User: The target is an ACB domain-containing protein: MSQEFNKAAEDVKNLNTTPSDNDLLELYSLYKQATVGDCNTDKPGFLDFKGKAKWEAWNNRKGMSQSDAEAAYVAKAHALVAAVGLKA

The starting nanobody, numbered sequentially along its chain, is: QVQLVESGGGLVQPGGSLRLSCAASGFTFSDHWMNWVRQPPGKGLEWVSGISLDSSLITYADSVEGRFTIIRDNDKKMVYLQMTSLKTEDTAVYYCARAKGGLDDEDEDGLEVEGQGTQVTVSS

Advisor: All structures and outcomes here are computed predictions about the interface, not measurements.

User: Binder Glu106 has no steady target contact. What does E106D do to affinity?

Advisor: It leaves predicted affinity about the same, so the start remains the parent, the design to build on. Asp106 hydrogen-bonds to target Tyr28 and forms salt bridges with Lys32 and Lys54. Binder Asp105 loses its own bridge to that Lys32, which may cancel the gain.

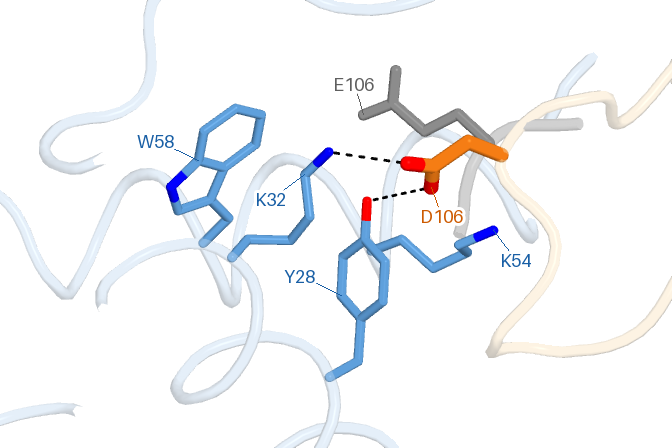
E106D near target Tyr28, Lys32 and Lys54, with the old side chain gray, the new orange and the target blue. Each close-up shows one of several predicted models, with close polar atoms joined by dashes; the text counts only contacts that most of the models share.

User: What's the verdict on I51D, D54G and L103Q? Ile51 grazes target Phe49, Asp54 hydrogen-bonds to target Asp21, and Leu103 rests against target Leu24, Leu25, Lys50 and Lys54.

Advisor: Unfavourable, with far weaker predicted binding. No reliable pose emerges, though putting polar groups in place of two hydrophobic side chains plausibly costs packing.

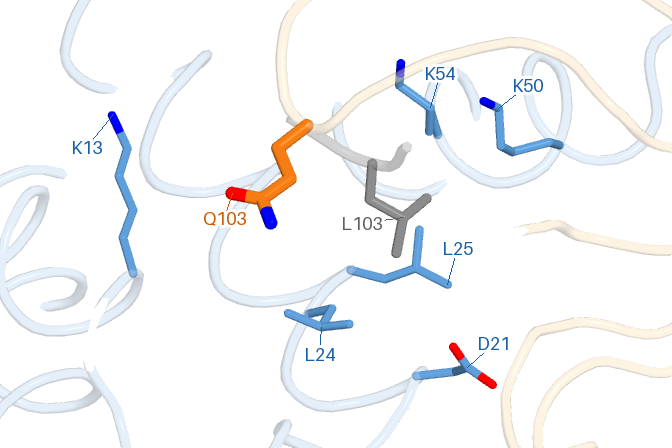
L103Q laid onto the parent's pose, near target Leu24 and Leu25.

User: Would the design with A99E, K100R and L103V be predicted to bind more weakly than the parent, or more strongly? All three old residues contact target Lys50.

Advisor: Probably neither; the predictions are roughly equal. Val103 reaches target Tyr28, and Glu99 bonds to the target's Lys50 backbone. However, Glu99 nears the negative target Asp48 and Arg100 loses steady contact, so the effects may balance.

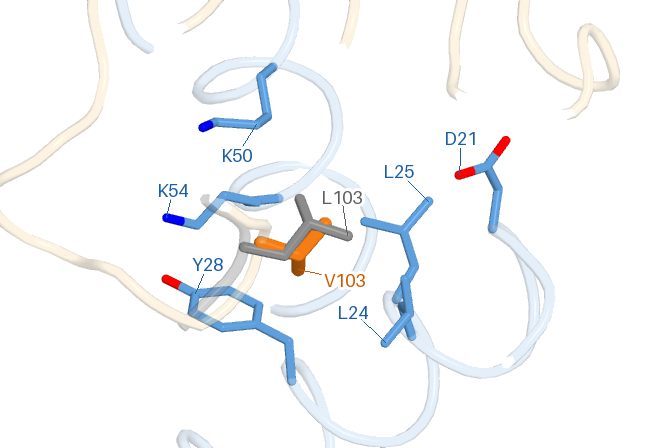
L103V beside target Leu24, Leu25 and Tyr28.

User: Would G50A, S56I and G102V hurt the binder's predicted grip? Gly50 and Ser56 only brush the target, while Gly102's backbone bonds to target Lys50.

Advisor: Yes, predicted binding weakens greatly, with no dependable pose. The glycine sites may lack room for side chains, but no replacement is tested alone.

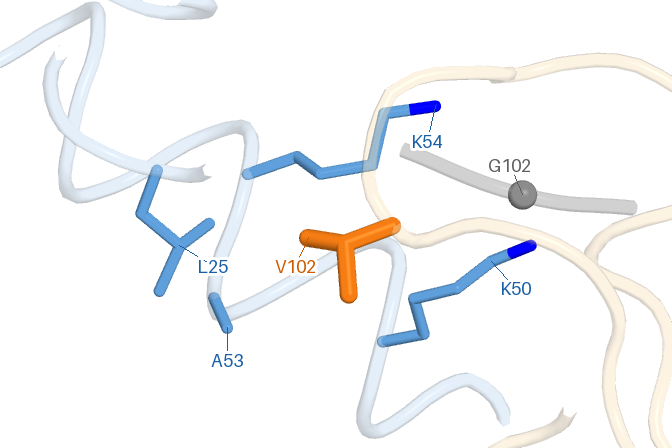
G102V laid onto the parent's pose, near target Lys50 and Lys54.

User: What do W33Y, L57M and E108I do to affinity? Trp33 lies against target Phe49, Lys50 and Ala53, Leu57 touches that Phe49, and Glu108 skims that Lys50.

Advisor: They sharply reduce predicted affinity and leave the pose uncertain. Losing tryptophan's broad ring is one possible cause.

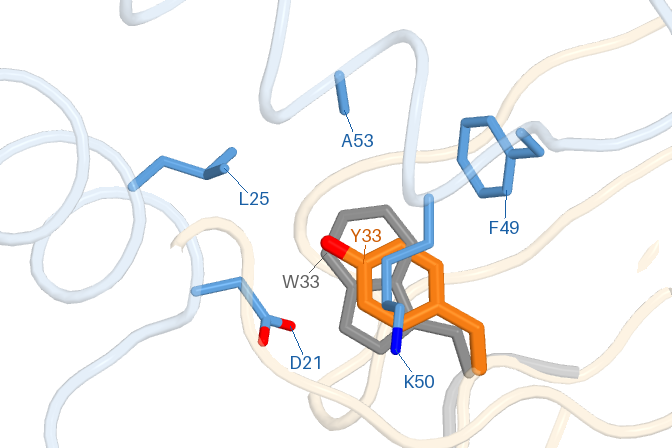
W33Y laid onto the parent's pose, near target Phe49, Lys50 and Ala53.

User: What's the verdict on L53R? Leu53 touches target Asp21 and bonds to it through the binder backbone.

Advisor: Favourable: predicted binding improves, and this design becomes the parent. Arg53 keeps both contacts and adds a salt bridge to the same aspartate, so charge pairing is the likely reason. Binder Ser56 also gains bonds to the target backbone at Asp21 and Asn22.

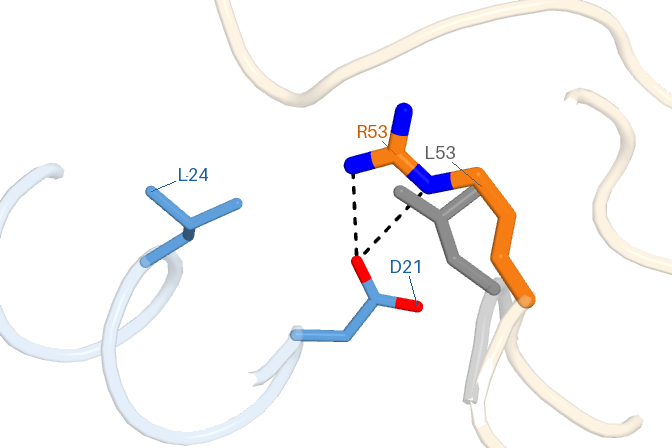
L53R beside target Asp21 and Leu24.

User: Would predicted binding be weaker or stronger with W33R, I51P and L111H? Trp33 now touches target Asp21, Phe49 and Lys50, Ile51 grazes that Phe49, and Leu111 meets target Leu47.

Advisor: Far weaker, the prediction indicates, and no pose is modelled reliably. Arginine removes an aromatic face and proline may distort the binder's strand, but their effects cannot be separated.

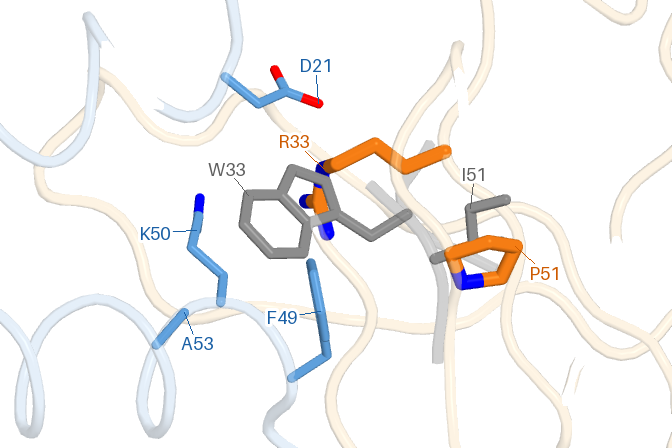
W33R and I51P near target Phe49 and Lys50.

User: Would R53L, L103V and D104L hurt the modelled grip? Arg53 pairs with target Asp21, Leu103 covers target Leu24 and Leu25, and Asp104's backbone bonds to target Lys54.

Advisor: No, predicted binding improves greatly, and all three pass into the new parent. Leu53 gives up the salt bridge, but Val103 adds target Tyr28, and Leu104 settles against target Val12, Lys13, Leu24 and Tyr28. Covering this largely hydrophobic patch probably outweighs the loss, though neither residue earns the credit alone.

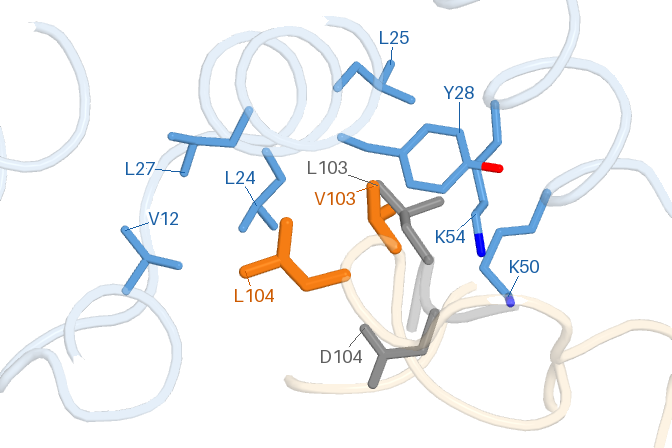
L103V and D104L beside target Val12, Leu24, Leu25 and Tyr28.

User: What do S52T, S56Y and D105Q do to affinity? Ser52 bonds to target Asp21, Ser56 skims target Asp21 and Asn22, and Asp105's backbone bonds to target Lys54.

Advisor: They greatly reduce predicted affinity. Thr52 and Gln105 keep those bonds and Tyr56 adds one to target Asn22, while binder Val103 slips off target Lys50. These contacts don't explain so large a drop.

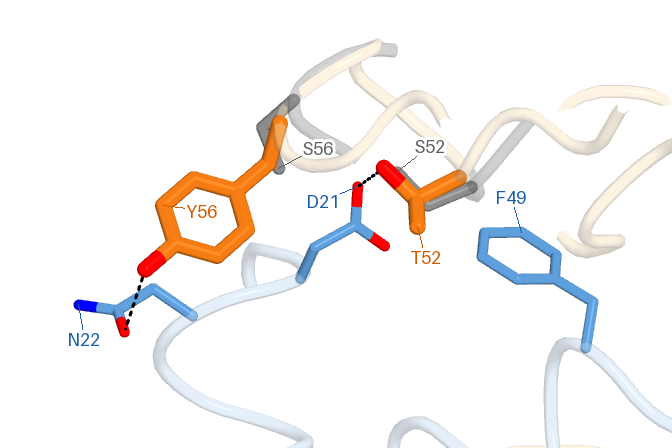
S52T and S56Y beside target Asp21, Asn22 and Phe49.

User: What's the verdict on G101F, V103L and L104D? Gly101 brushes target Lys50, while Val103 and Leu104 cover the hydrophobic patch.

Advisor: Unfavourable, with weaker predicted binding. Phe101 takes over much of Val103's site, Leu103 shifts toward target Val12 and Leu27, and Asp104 pairs with target Lys13. None of the three covers target Tyr28, which may matter more than the added salt bridges.

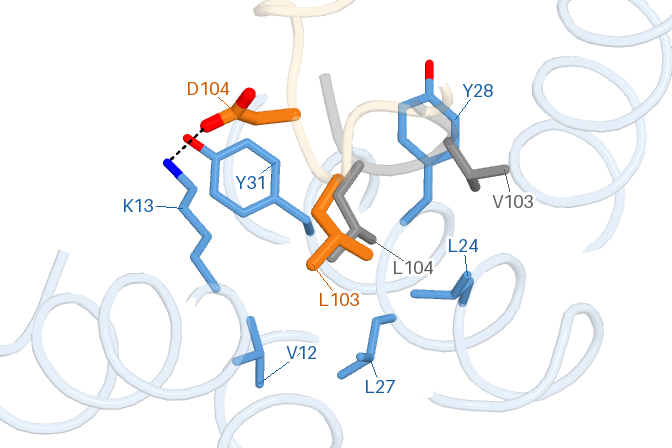
V103L and L104D near target Lys13, Leu24 and Tyr28, with the parent laid onto the new pose.

User: Would G101E, G102R and V103K make modelled binding weaker or stronger? Both glycines lightly touch target Lys50, and Val103 sits on target Leu24, Leu25 and Tyr28.

Advisor: Far weaker, by prediction. Glu101 forms salt bridges with target Lys50 and Lys54, but Arg102 makes little contact, Lys103 leaves the patch, and binder Leu104 loses target Tyr28. Charge pairing apparently cannot replace that packing.

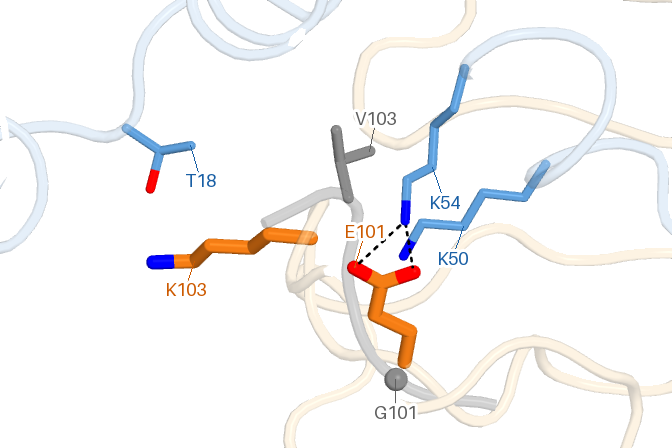
V103K and G101E near target Lys50 and Lys54, with the parent laid onto the new pose.

User: Would W33E hurt the predicted grip? Trp33 rests on target Phe49, Lys50 and Ala53.

Advisor: Yes, modelled binding weakens severely, with no trustworthy pose. This lone replacement suggests that the site needs a large ring, which a short, charged side chain cannot imitate.

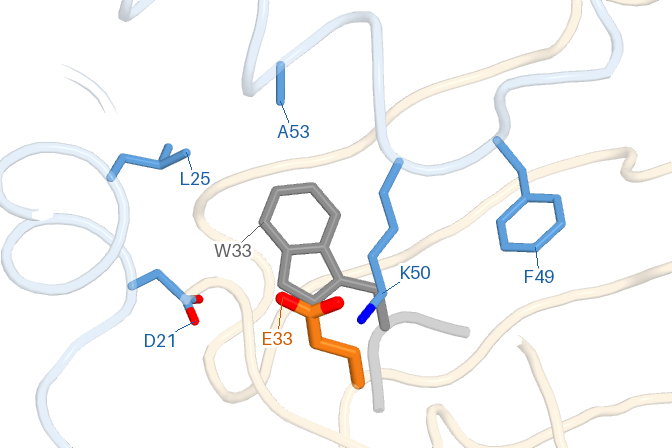
W33E near target Phe49, Lys50 and Ala53.

User: What do L57I, A99E and L111I do to affinity? Leu57 now touches target Leu25, Ala99 meets target Lys50, and Leu111 grazes target Leu47.

Advisor: They leave predicted affinity about level, so the parent stays. Ile57 contacts target Phe49 and Ile111 target Leu47. Glu99 bonds to the target backbone but again approaches target Asp48, where repulsion may offset any gain.

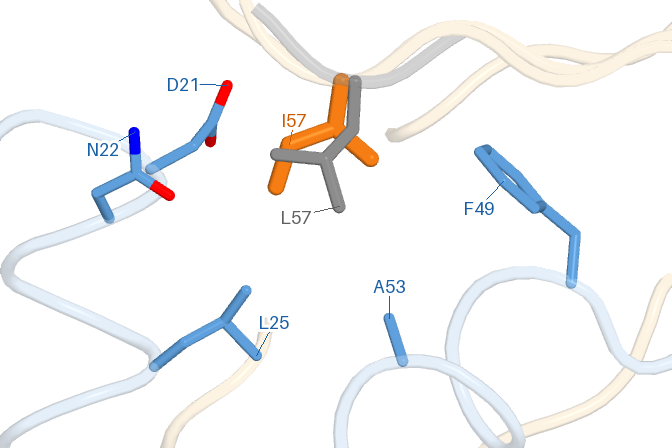
L57I near target Leu25 and Phe49.

User: What's the verdict on N35L, L104F and D105F? Asn35 skims target Phe49, Leu104 lies on the hydrophobic patch, and Asp105's backbone bonds to target Lys54.

Advisor: Unfavourable, with far weaker binding expected and no reliable pose. Two adjacent rings may crowd the loop, or Leu35 may disturb the binder beneath it.

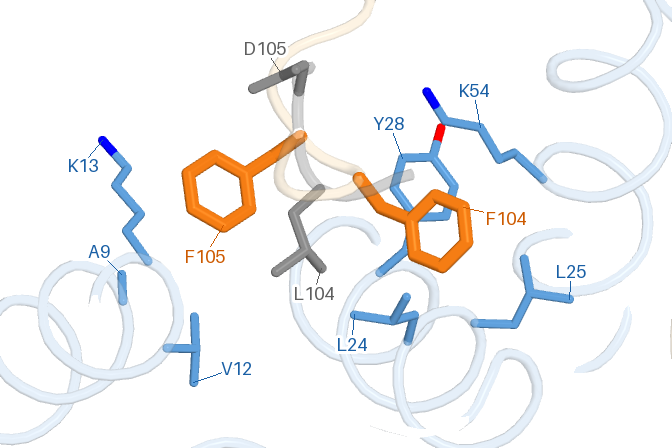
L104F and D105F near target Val12, Lys13 and Tyr28.

User: Would the D54Y design be expected to bind more weakly than the parent, or more strongly? Asp54 hydrogen-bonds to target Asp21 despite their like charges.

Advisor: Probably neither; predicted binding is similar, and the parent stays. Tyr54 removes the repulsion and reaches target Thr18 and Ser20, but binder Leu53 loses its packing against target Asp21, perhaps an even trade.

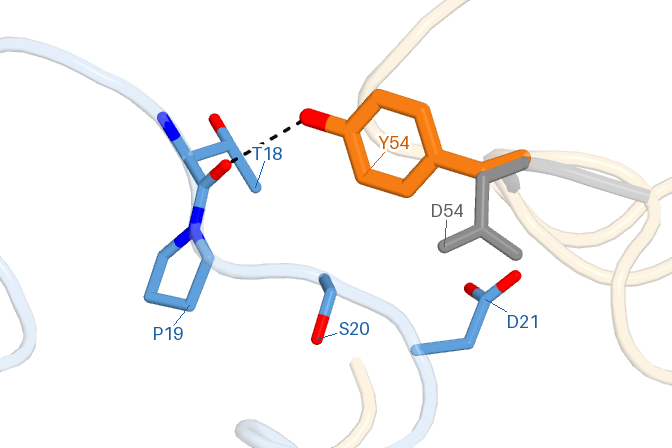
D54Y beside target Thr18, Ser20 and Asp21.

User: Would L57I, E108Q and L111I hurt the modelled grip? Leu57 touches target Leu25, Glu108 skims target Lys50 and Lys54, and Leu111 grazes target Leu47.

Advisor: No, predicted binding improves, making this design the parent. Ile57 moves onto target Phe49, Gln108's backbone bonds to target Lys50, and Ile111 stays peripheral. The same isoleucines give no gain alongside A99E, so either Gln108 helps or Glu99 masks their benefit.

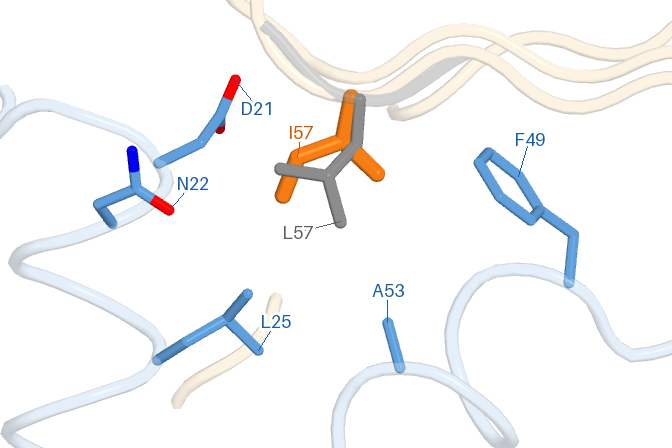
L57I beside target Leu25, Phe49 and Ala53.

User: What do N35Y, D54R and L104Y do to affinity? Asn35 brushes target Phe49, Asp54 bonds to target Asp21, and Leu104 touches target Lys13, Leu24 and Tyr28.

Advisor: They reduce predicted affinity steeply. Each new residue bonds to the target backbone, but Tyr104 lacks the contact with target Tyr28, and binder Val103 loses target Leu25. The added bulk may unseat the loop.

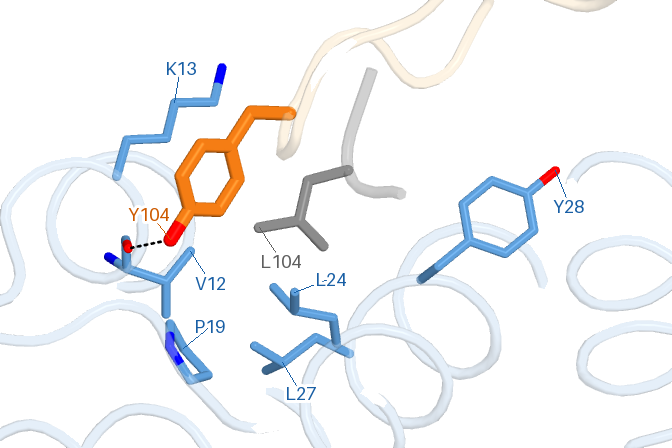
L104Y near target Val12, Lys13, Leu24 and Tyr28.

User: What's the verdict on V103I, G110D and I111L? Val103 contacts target Leu24, Leu25, Tyr28, Lys50 and Lys54, Gly110's backbone bonds to target Asp48, and Ile111 skims target Leu47.

Advisor: Unfavourable, with much weaker predicted binding. Ile103's packing shrinks to the two target leucines, Asp110 loses the backbone bond, and Leu111 changes little. Poorer fit and an acid near target Asp48 could both contribute.

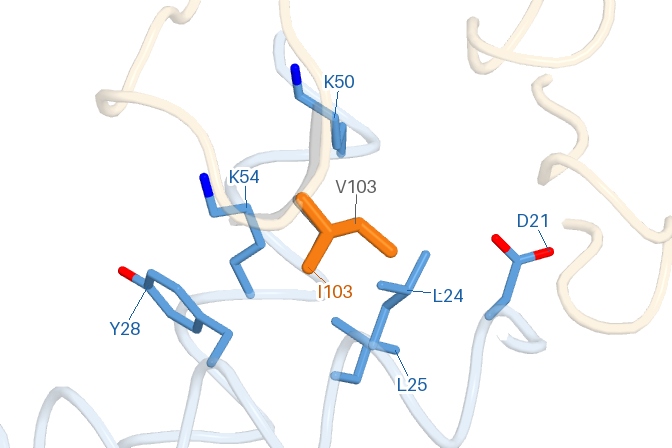
V103I near target Leu24, Leu25 and Tyr28.

User: Would predicted binding be weaker or stronger with G102E, V103I and E106S? Gly102's backbone bonds to target Lys50, Val103 sits on the patch, and Glu106 touches target Tyr31 and pairs with target Lys32.

Advisor: Far weaker, the prediction suggests. Glu102 loses the backbone bond, Ile103 again misses target Tyr28, and Ser106 forfeits the salt bridge. Any of these losses may be responsible.

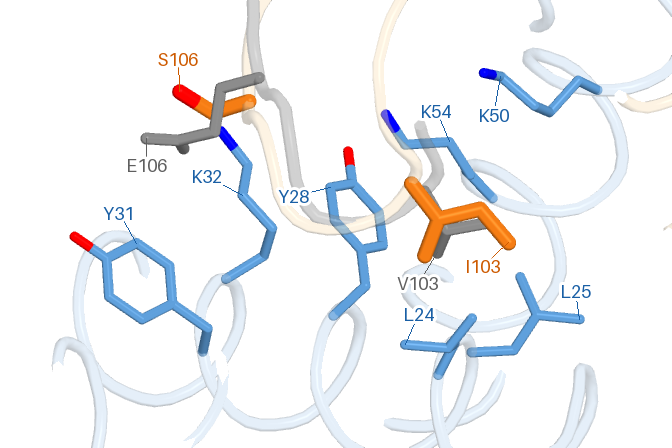
V103I and E106S near target Tyr28, Tyr31 and Lys32.

User: Which design comes out best overall?

Advisor: The one carrying L57I, L103V, D104L, E108Q and L111I, predicted to bind far better than the start and with a confidently modelled interface: QVQLVESGGGLVQPGGSLRLSCAASGFTFSDHWMNWVRQPPGKGLEWVSGISLDSSIITYADSVEGRFTIIRDNDKKMVYLQMTSLKTEDTAVYYCARAKGGVLDEDQDGIEVEGQGTQVTVSS

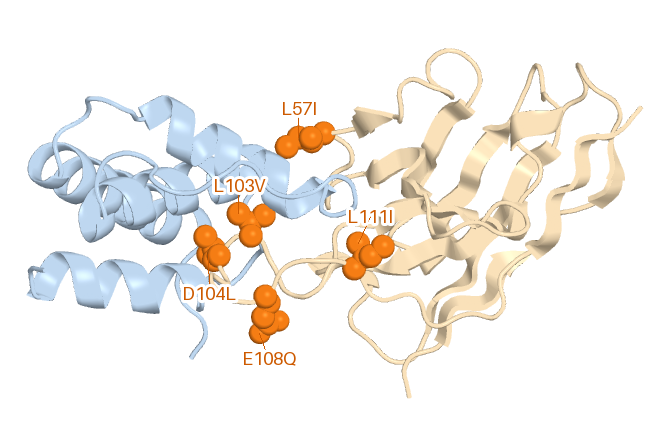
The final complex, with the target pale blue, the binder pale orange and side chains that differ from the start as orange spheres.

User: What does this target want from a binder?

Advisor: The predictions favour valine at binder position 103 and leucine at 104, together covering target Leu24, Leu25 and Tyr28. Designs in which either position loses that tyrosine fare worse, though each carries several replacements. A second hydrophobic cluster surrounds target Phe49, using binder Trp33, Trp47, Ile57 and Thr59.

Polar contacts frame these patches. Binder residues 52 to 54 hydrogen-bond to target Asp21, where Arg53 helps on its own but is untested with Val103 and Leu104. The binder's long loop offers backbone bonds to target Lys50 and Lys54, while its Glu106 and Asp109 pair with target Lys32 and Lys54.

The predictions argue against replacing binder Trp33 and, less directly, against charged or aromatic residues at 103 and 104, or side chains at glycines 101, 102 and 110. They favour preserving the hydrophobic fit over adding polar contacts at its expense.